Q: The target is a 3'-5' exonuclease from the PVC group, possibly just one domain of it.

Target sequence: MHSPAPLGLEAGARMFALALLLGSVRPGIAAPAFPEFPYPATEKVNRLTFTAFDTETTGFDPHGDRIVEIGAVRFSLGGEIVATNWLINPCRHIPRYLKSVHGITDEMVRNAPVFGEVYPCFLQFCKGTLLLAHNAGFDVSFINAELQRAGLTSPSLPVLDTLRIFRTWYPASPSHSLPSLVKWLRLPHGRFHRAGNDAYYVALIFRRYSAGQLESLRDLLSDAGERVLWISPQ

Starting nanobody, numbered sequentially: EVQLVESGGGLVQAGESLRLSCAASGSISNFWFLGWYRQPPGKQREGVAAIYLYDSERYAESVKGRFAISKANAKNTVYLQMNSLRPEDTAVYYCKVILGVDDYWGQGTQVTVSS

The two are predicted to dock like this:
């Protein structure tokens, strides 16, 4: 039994979470517990398994729009890459202009499961892994809005933003969009299904740098600017 | 109650630039979503650009590389820089913010791009 967090703890940042706590001027009321990061800072990155994920939506508004697809790629630094995706029935019309963006139409999702049916499968896929998303504020905001809307419980899951991480790792790149980084690093692309392409690119780029350069979780968190976002932050 | 006022619209020629502003009546540092939408003539409102928590940004595919969203927390203002404007960008532009569970919309500002 787990209740959604009542505050905007989606920020994930220690400074932002601390500012929220300090801004709460209700004496005698305990502040909501901040989720503890599930790994010690000394944990070796080569012992971790990661899940990169990506979401496609009916629009930009986490309150007014819905997720229509989740793509996910589970990987380790030296192991196999496992990819999957889920189409999701948003239970609403997908605006026509989004067809040219992600190619997902009302017909494609008409018979797909709804978010509440997909989310347990997503949780099982990423169990025991550290989550990554590129430009993660978008994806985390949408997942948390869907969880709240569906009344679903979820463990608190930390997410690292690979846009931040890749800016730290590749400062000379003219752009930190995933297609630009793949091209800049001369990595292969186009090997996975359309859904989850961004998650696959994250895995390739992440592994490219991590080989020989990254030792501990402390170093990874530092490269992420100490910014941790949370799915279901309480 | 949050009030939003858009400004900076106008008539321009294709290829020119405009900068839209959305001034909020309160602090925007507490908003979890700051977005620009547009409604072209005779069409439905569509999303253009948004800023999420941790300054994550998203853009409609039709405006990537040409438009840039930004904010100035000290001025409680959200901006949309629109470069290389095309006649297809002609629309009424609206800002939207989310505070907690509440959505707030501006009144809109007209942008007209002539060929």
């Amino acid at each position: 039994m787990h209740s959604p967090a009542p505050l905007g703890l989606e920020a994930g940042a220690r400074m932002f979470a601390l500012a929220l706590l300090l801004g709460s001027v209700r004496p005698g009321i305990a502040a909501p517990a901040f989720p503890e990061f599930p790994y010690p800072a000394t944990e070796k990155v080569n012992r971790l398994t990661f899940t990169a994920f990506d979401t496609e939506t009916t629009g930009f508004d986490p309150h007014g729009d819905r997720i229509v697809e989740i793509g996910a790629v589970r990987f380790s630094l030296g192991g196999e890459i496992v990819a999957t995706n889920w189409l999701i029935n948003p239970c609403r019309h997908i605006p026509r202009y989004l067809k040219s963006v992600h190619g997902i139409t009302d017909e494609m999702v008409r018979n797909a499961p709804v978010f509440g049916e997909v989310y347990p499968c997503f949780l099982q896929f990423c169990k025991g892994t550290l989550l990554l998303a590129h430009n993660a504020g978008f994806d985390v905001s949408f997942i948390n809005a869907e969880l709240q809307r569906a009344g679903l419980t979820s463990p608190s899951l930390p997410v690292l933003d690979t846009l931040r991480i890749f800016r730290t790792w590749y400062p000379a790149s003219p752009s930190h969009s995933l297609p630009s980084l793949v091209k800049w690093l001369r990595l292969p692309h186009g090997r996975f299904h359309r859904a989850g392409n961004d998650a696959y690119y994250v895995a390739l780029i992440f592994r490219r740098y991590s080989a020989g350069q990254l030792e501990s979780l402390r170093d990874l968190l530092s490269d992420a600017g100490e910014r941790v976002l949370w799915i279901s932050p309480q | 109650e949050v009030q939003l006022v858009e400004s900076g619209g106008g008539l321009v020629q294709a290829g020119e630039s405009l900068r839209l502003s959305c001034a909020a009546s309160g602090s925007i540092s507490n908003f979890w979503f700051l977005g620009w939408y547009r409604q072209p003539p005779g069409k439905q409102r569509e999303g253009v650009a948004a800023i999420y928590l941790y300054d994550s940004e998203r853009y409609a595919e039709s405006v990537k590389g040409r438009f840039a969203i930004s904010k100035a927390n000290a001025k409680n203002t959200v901006y949309l820089q629109m470069n290389s404007l095309r006649p297809e960008d002609t629309a009424v532009y609206y800002c939207k913010v989310i505070l907690g569970v509440d959505d707030y919309w501006g009144q809109g500002t007209q942008v007209t791009v002539s060929s």

A: All structures and mutation effects here come from computer predictions, not measurements.

Q: If the Y52Q variant were made, would it be predicted to lose grip on the target?

A: Yes, its grip would loosen. In the binder's CDR2, Y52 hydrogen-bonds to the backbone of target F60 and rests against F60, P62, G137 and F138. Glutamine gives no reliable pose, perhaps because this largely nonpolar patch needs a ring. The starting design remains the running best.

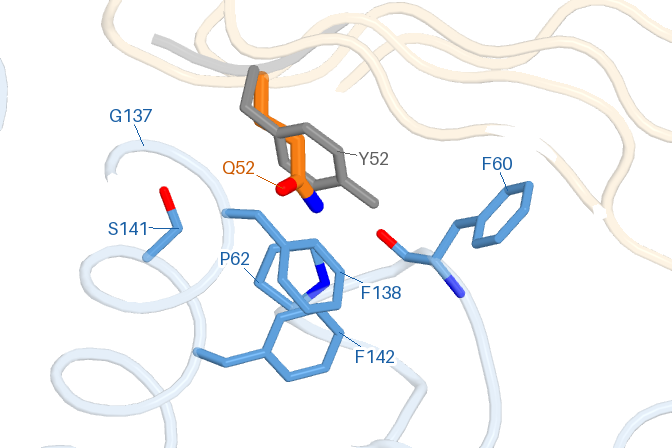
Y52Q overlaid on the earlier pose near target F60, P62 and F138, with the old side chain gray, the new one orange and target residues blue. Dashes in these pictures mark polar contacts in a single prediction; the text follows the consensus of the predictions, so the two can differ.

Q: Which direction does predicted affinity move with R58K, in CDR2?

A: Upward, so this becomes the running best. Arginine lies against target F60 and F138, while lysine keeps the positive charge but touches only F138. The contacts do not explain the gain.

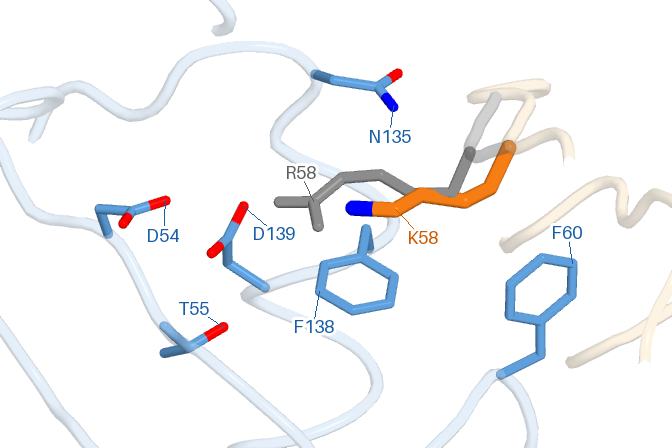
R58K with target F60, N135 and F138.

Q: Is modelled binding worse or better with Y52G?

A: Far worse. Glycine removes the side chain that reaches target F60, P62, G137 and F138, and no convincing pose emerges.

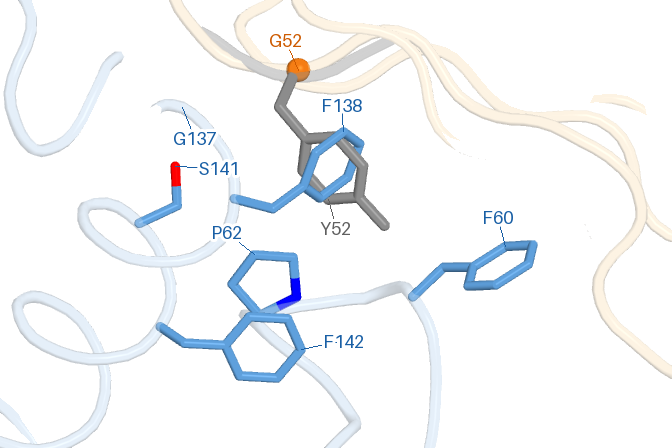
Y52G with target F60, P62, G137 and F138.

Q: Would V101N, in CDR3, be expected to loosen the grip?

A: No, it would tighten it, and the mutation is kept. Valine only grazes target H63 and Q148, whereas asparagine's amide hydrogen-bonds to Q148. The pose also shifts and binder D103 settles against target H63, so the new bond may be only part of the reason.

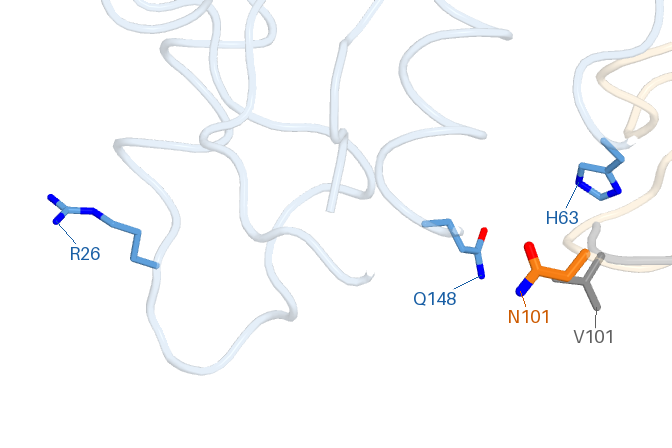
V101N with target R26, H63 and Q148.

Q: Which way does computed affinity go with Y54G+S56A, both in CDR2?

A: Sharply upward, making a new running best. Binder Y54 lies along target R227, V228 and L229, bonding to the V228 backbone; glycine instead uses its own backbone to hydrogen-bond to R227. Alanine gives up serine's hydrogen bonds to target N135 and G137 but stays against both.

The pose shifts, with binder L53 reaching target L21 and binder Y52 leaving target G137. Smaller side chains may let the loop seat better, though neither mutation can be credited alone.

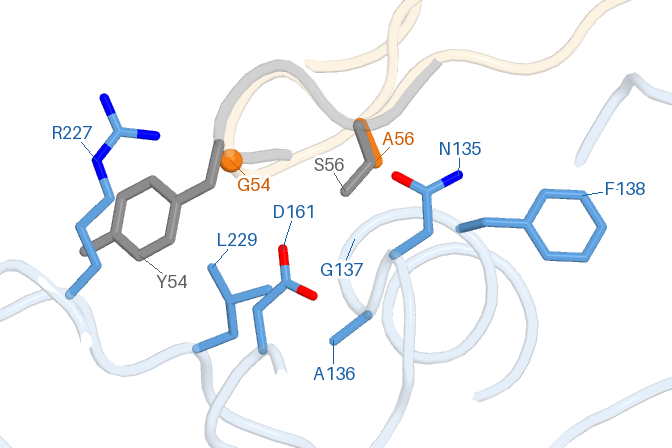
Y54G+S56A with target N135, G137, R227 and L229.

Q: Does Y52K make predicted binding worse or better?

A: Much worse, with no dependable pose. Lysine probably cannot replace the flat ring against target F60, P62 and F138, and it brings a charge to a nonpolar patch.

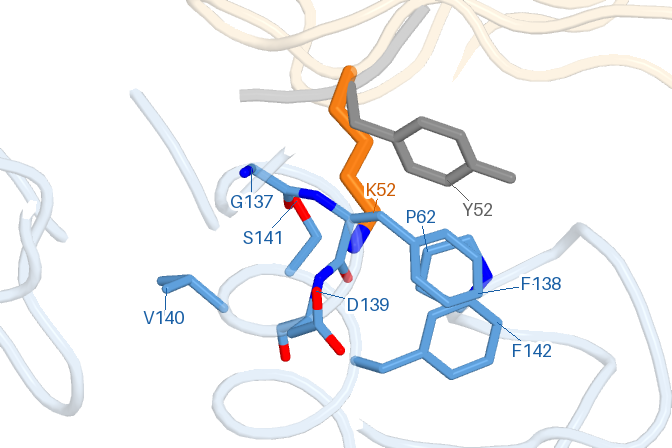
Y52K overlaid on the earlier pose, with target P62, G137 and F138.

Q: If K58R restored the arginine, would the modelled grip weaken?

A: No, it would stay about the same, so lysine stays. Here lysine touches target F60 and F138, and arginine only F138. Binder Y52 gains target S141 while binder L53 loses target L21. Lysine's earlier advantage seems to depend on the surrounding loop.

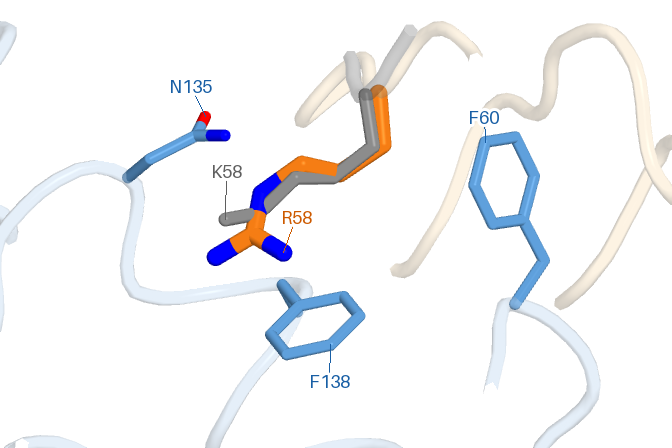
K58R with target F60, N135 and F138.

Q: Where does predicted affinity move with Y52K+A56L?

A: Steeply downward, and the pose becomes uncertain. Leucine could crowd target N135 and G137, where alanine fits, but Y52K alone already causes a large drop, so leucine's effect is unknown.

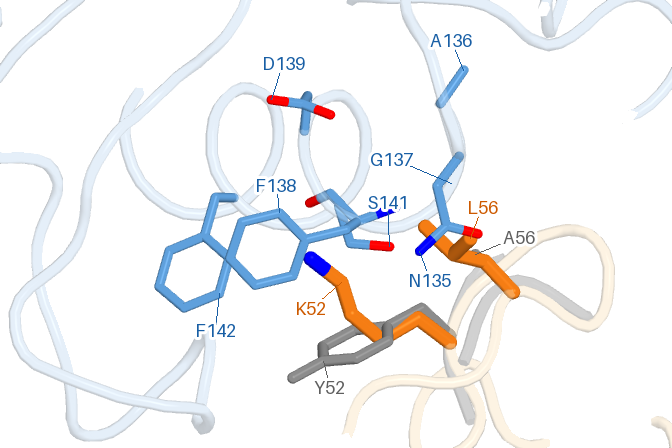
Y52K+A56L overlaid on the earlier pose, with target N135, G137 and F138.

Q: Is computed binding worse or better with K96S, in CDR3?

A: Far worse. Lysine forms a salt bridge with target D61, while short, neutral serine makes no lasting contact. Binder Y37 also loses its hydrogen bond to D61, and binder L53 leaves target L21 and V140. Binder D103 ends up near the acidic D61, suggesting that lysine both anchors the interface and offsets repulsion.

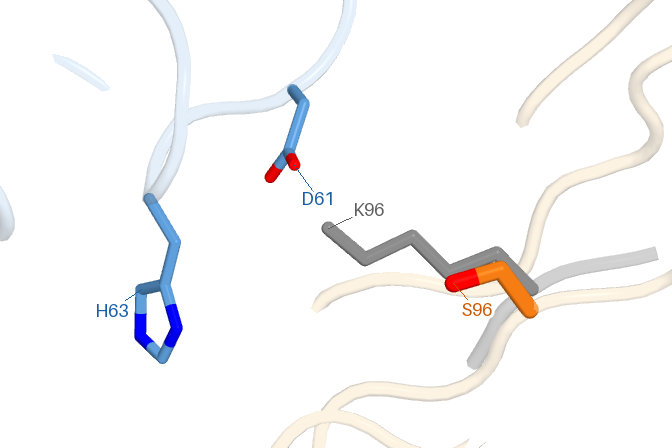
K96S with target D61 and H63.

Q: Would a Y52L variant be expected to lose its hold?

A: Yes, by a wide margin, and no trustworthy pose appears. Leucine is hydrophobic but has neither tyrosine's ring nor a hydroxyl for the backbone of target F60. Nonpolar character alone is apparently not enough.

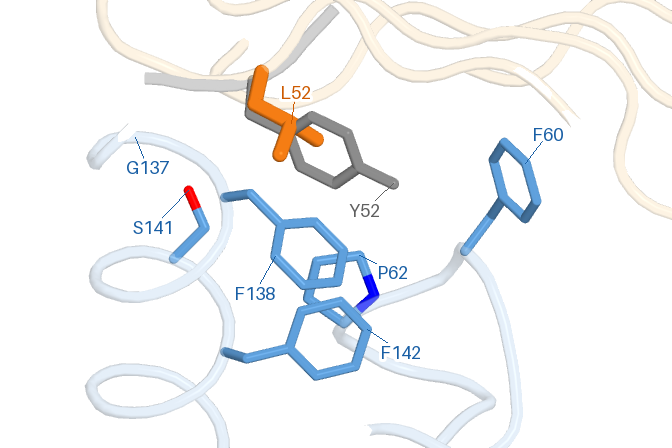
Y52L overlaid on the earlier pose, with target F60, P62 and F138.

Q: Which direction does modelled affinity take with W32Q+L53I, in CDR1 and CDR2?

A: Upward, and both join the running best. Tryptophan contacts target L21, P62, H63 and S141; glutamine just brushes S141. Isoleucine keeps leucine's contacts with target G137 and V140 but drops L21 and S141.

Binder Y52 regains target G137, though binder Y37 loses its bond to target D61 and binder D103 approaches that acid. Shedding bulk may help Y52 settle, but the contacts do not clearly explain the gain or assign it to either mutation.

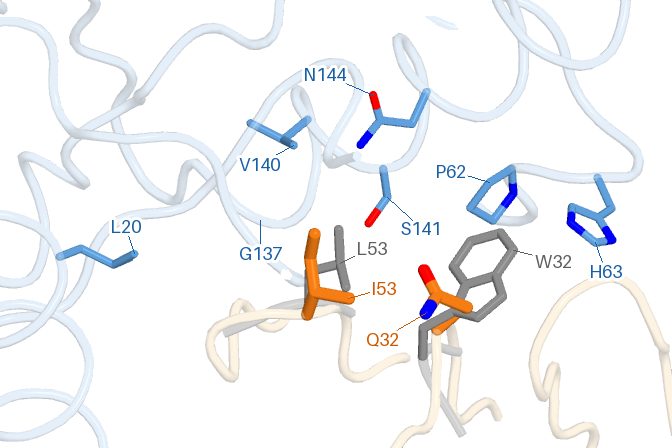
W32Q+L53I with target P62, H63, V140 and S141.

Q: Is predicted binding worse or better with N101S?

A: Neither; it is essentially unchanged, and asparagine stays. Serine loses the hydrogen bond to target Q148 and only skims H63. That bond therefore looks dispensable, and the earlier gain may owe more to replacing valine with something polar.

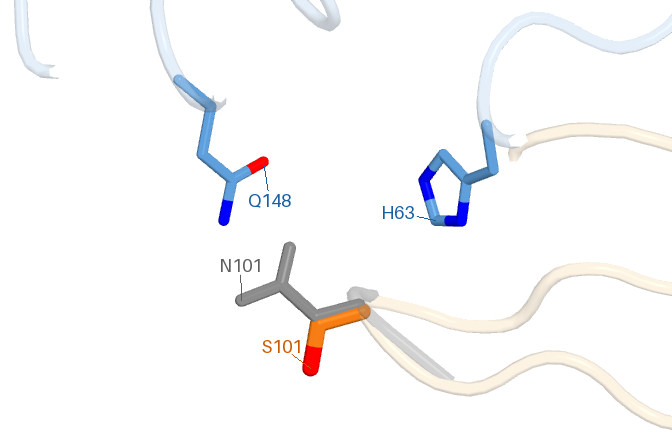
N101S with target H63 and Q148.

Q: Would F33R+Y52R cost the binder its predicted grip?

A: Yes, its grip would loosen greatly, leaving no reliable pose. F33, in CDR1, rests on target D61 and P62, and Y52 also covers P62. Both rings give way to flexible, charged chains. Since other Y52 replacements weaken predicted binding by themselves, F33R's share is unclear.

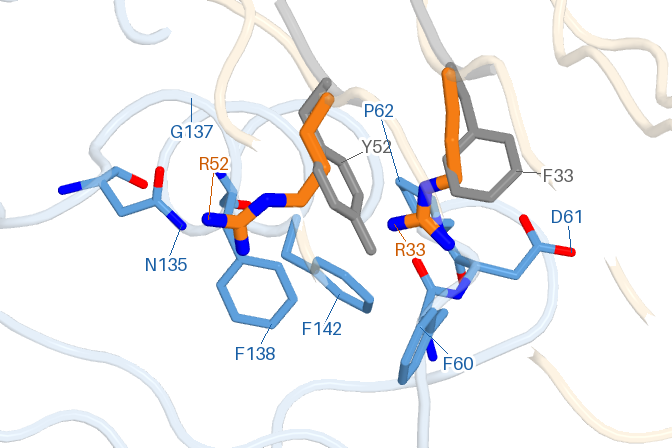
F33R+Y52R overlaid on the earlier pose, with target F60, D61, P62 and F138.

Q: How does computed affinity move with I53A+G54R?

A: Far downward. Alanine makes only glancing contact where isoleucine sits against target G137 and V140. Arginine trades glycine's backbone bond to target R227 for one to the V228 backbone, and lies against R227 and L229. Lost hydrophobic packing, added bulk or two neighbouring positive charges could each be responsible.

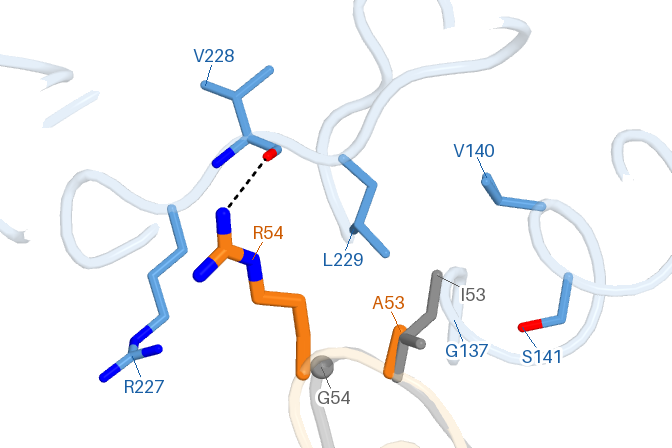
I53A+G54R with target G137, V140, R227 and L229.

Q: Is modelled binding worse or better with Y59F, in CDR2?

A: Neither, so tyrosine stays. Both rings only graze target F60, and the hydroxyl seems to add little.

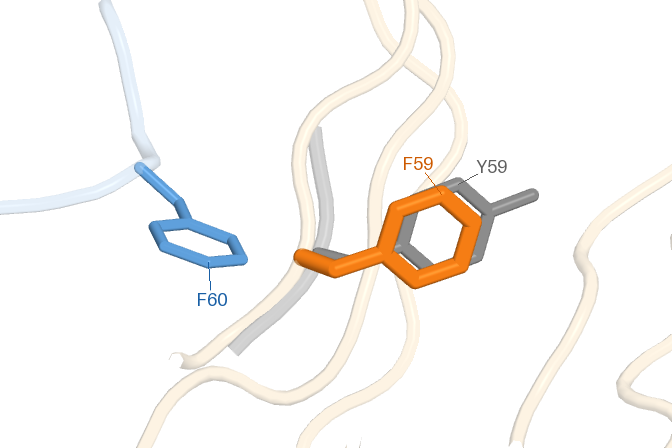
Y59F with target F60.

Q: If Y59G+G100P were made, would the expected grip slacken?

A: Yes, greatly. Binder Y59 loses its light touch on target F60, and G100, in CDR3, its touch on target H63. Binder Y37 gains target F60 and D61, but binder A56 leaves target N135 and G137, and binder E57 loses its backbone bond to N135. Glycine's flexibility or proline's rigidity may disturb the loops; their effects cannot be separated.

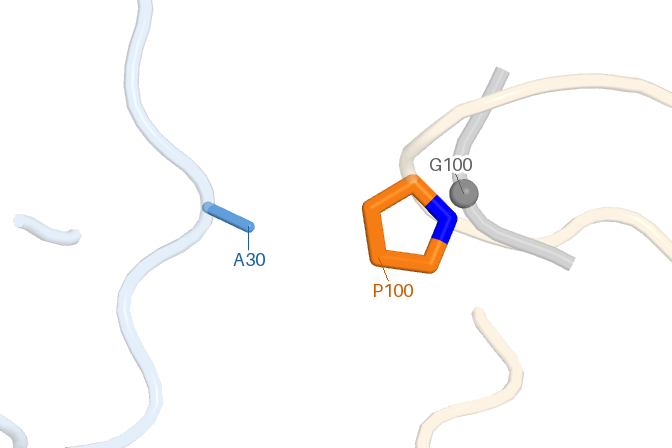
G100P, from the Y59G+G100P variant, with target A30.

Q: Which design is best overall?

A: The one carrying W32Q+L53I+Y54G+S56A+R58K+V101N. It has a confidently modelled interface and is predicted to bind far better than the start.

Final sequence: EVQLVESGGGLVQAGESLRLSCAASGSISNFQFLGWYRQPPGKQREGVAAIYIGDAEKYAESVKGRFAISKANAKNTVYLQMNSLRPEDTAVYYCKVILGNDDYWGQGTQVTVSS

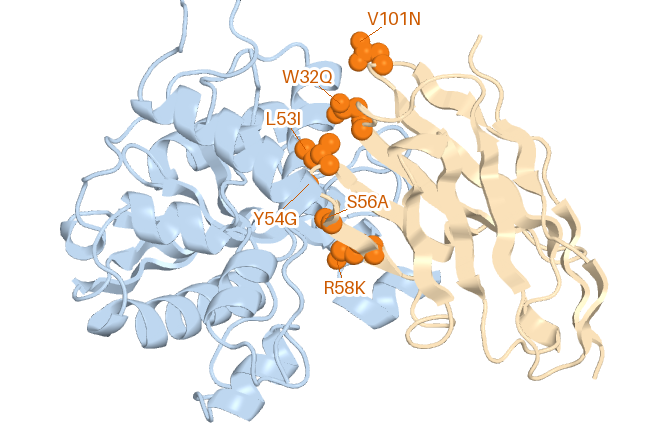
The final complex, with the target pale blue, the binder pale orange and side chains that differ from the start as orange spheres.

Q: What does this target want from a binder?

A: The predictions favor tyrosine at binder position 52, covering target F60, P62, G137 and F138 and bonding to the F60 backbone, along with a positive K96 for target D61. Around them, binder F33 rests on target P62, hydrophobic I53 meets target V140, D55 forms a salt bridge with target R227, and I98 and D103 contact target H63.

They also favor small residues at binder 54 and 56, and Q32 with I53, each supported only as a pair. There is latitude for lysine or arginine at 58, tyrosine or phenylalanine at 59, and asparagine or serine at 101. They weigh against replacing Y52, removing K96's charge, and the combinations I53A+G54R and Y59G+G100P.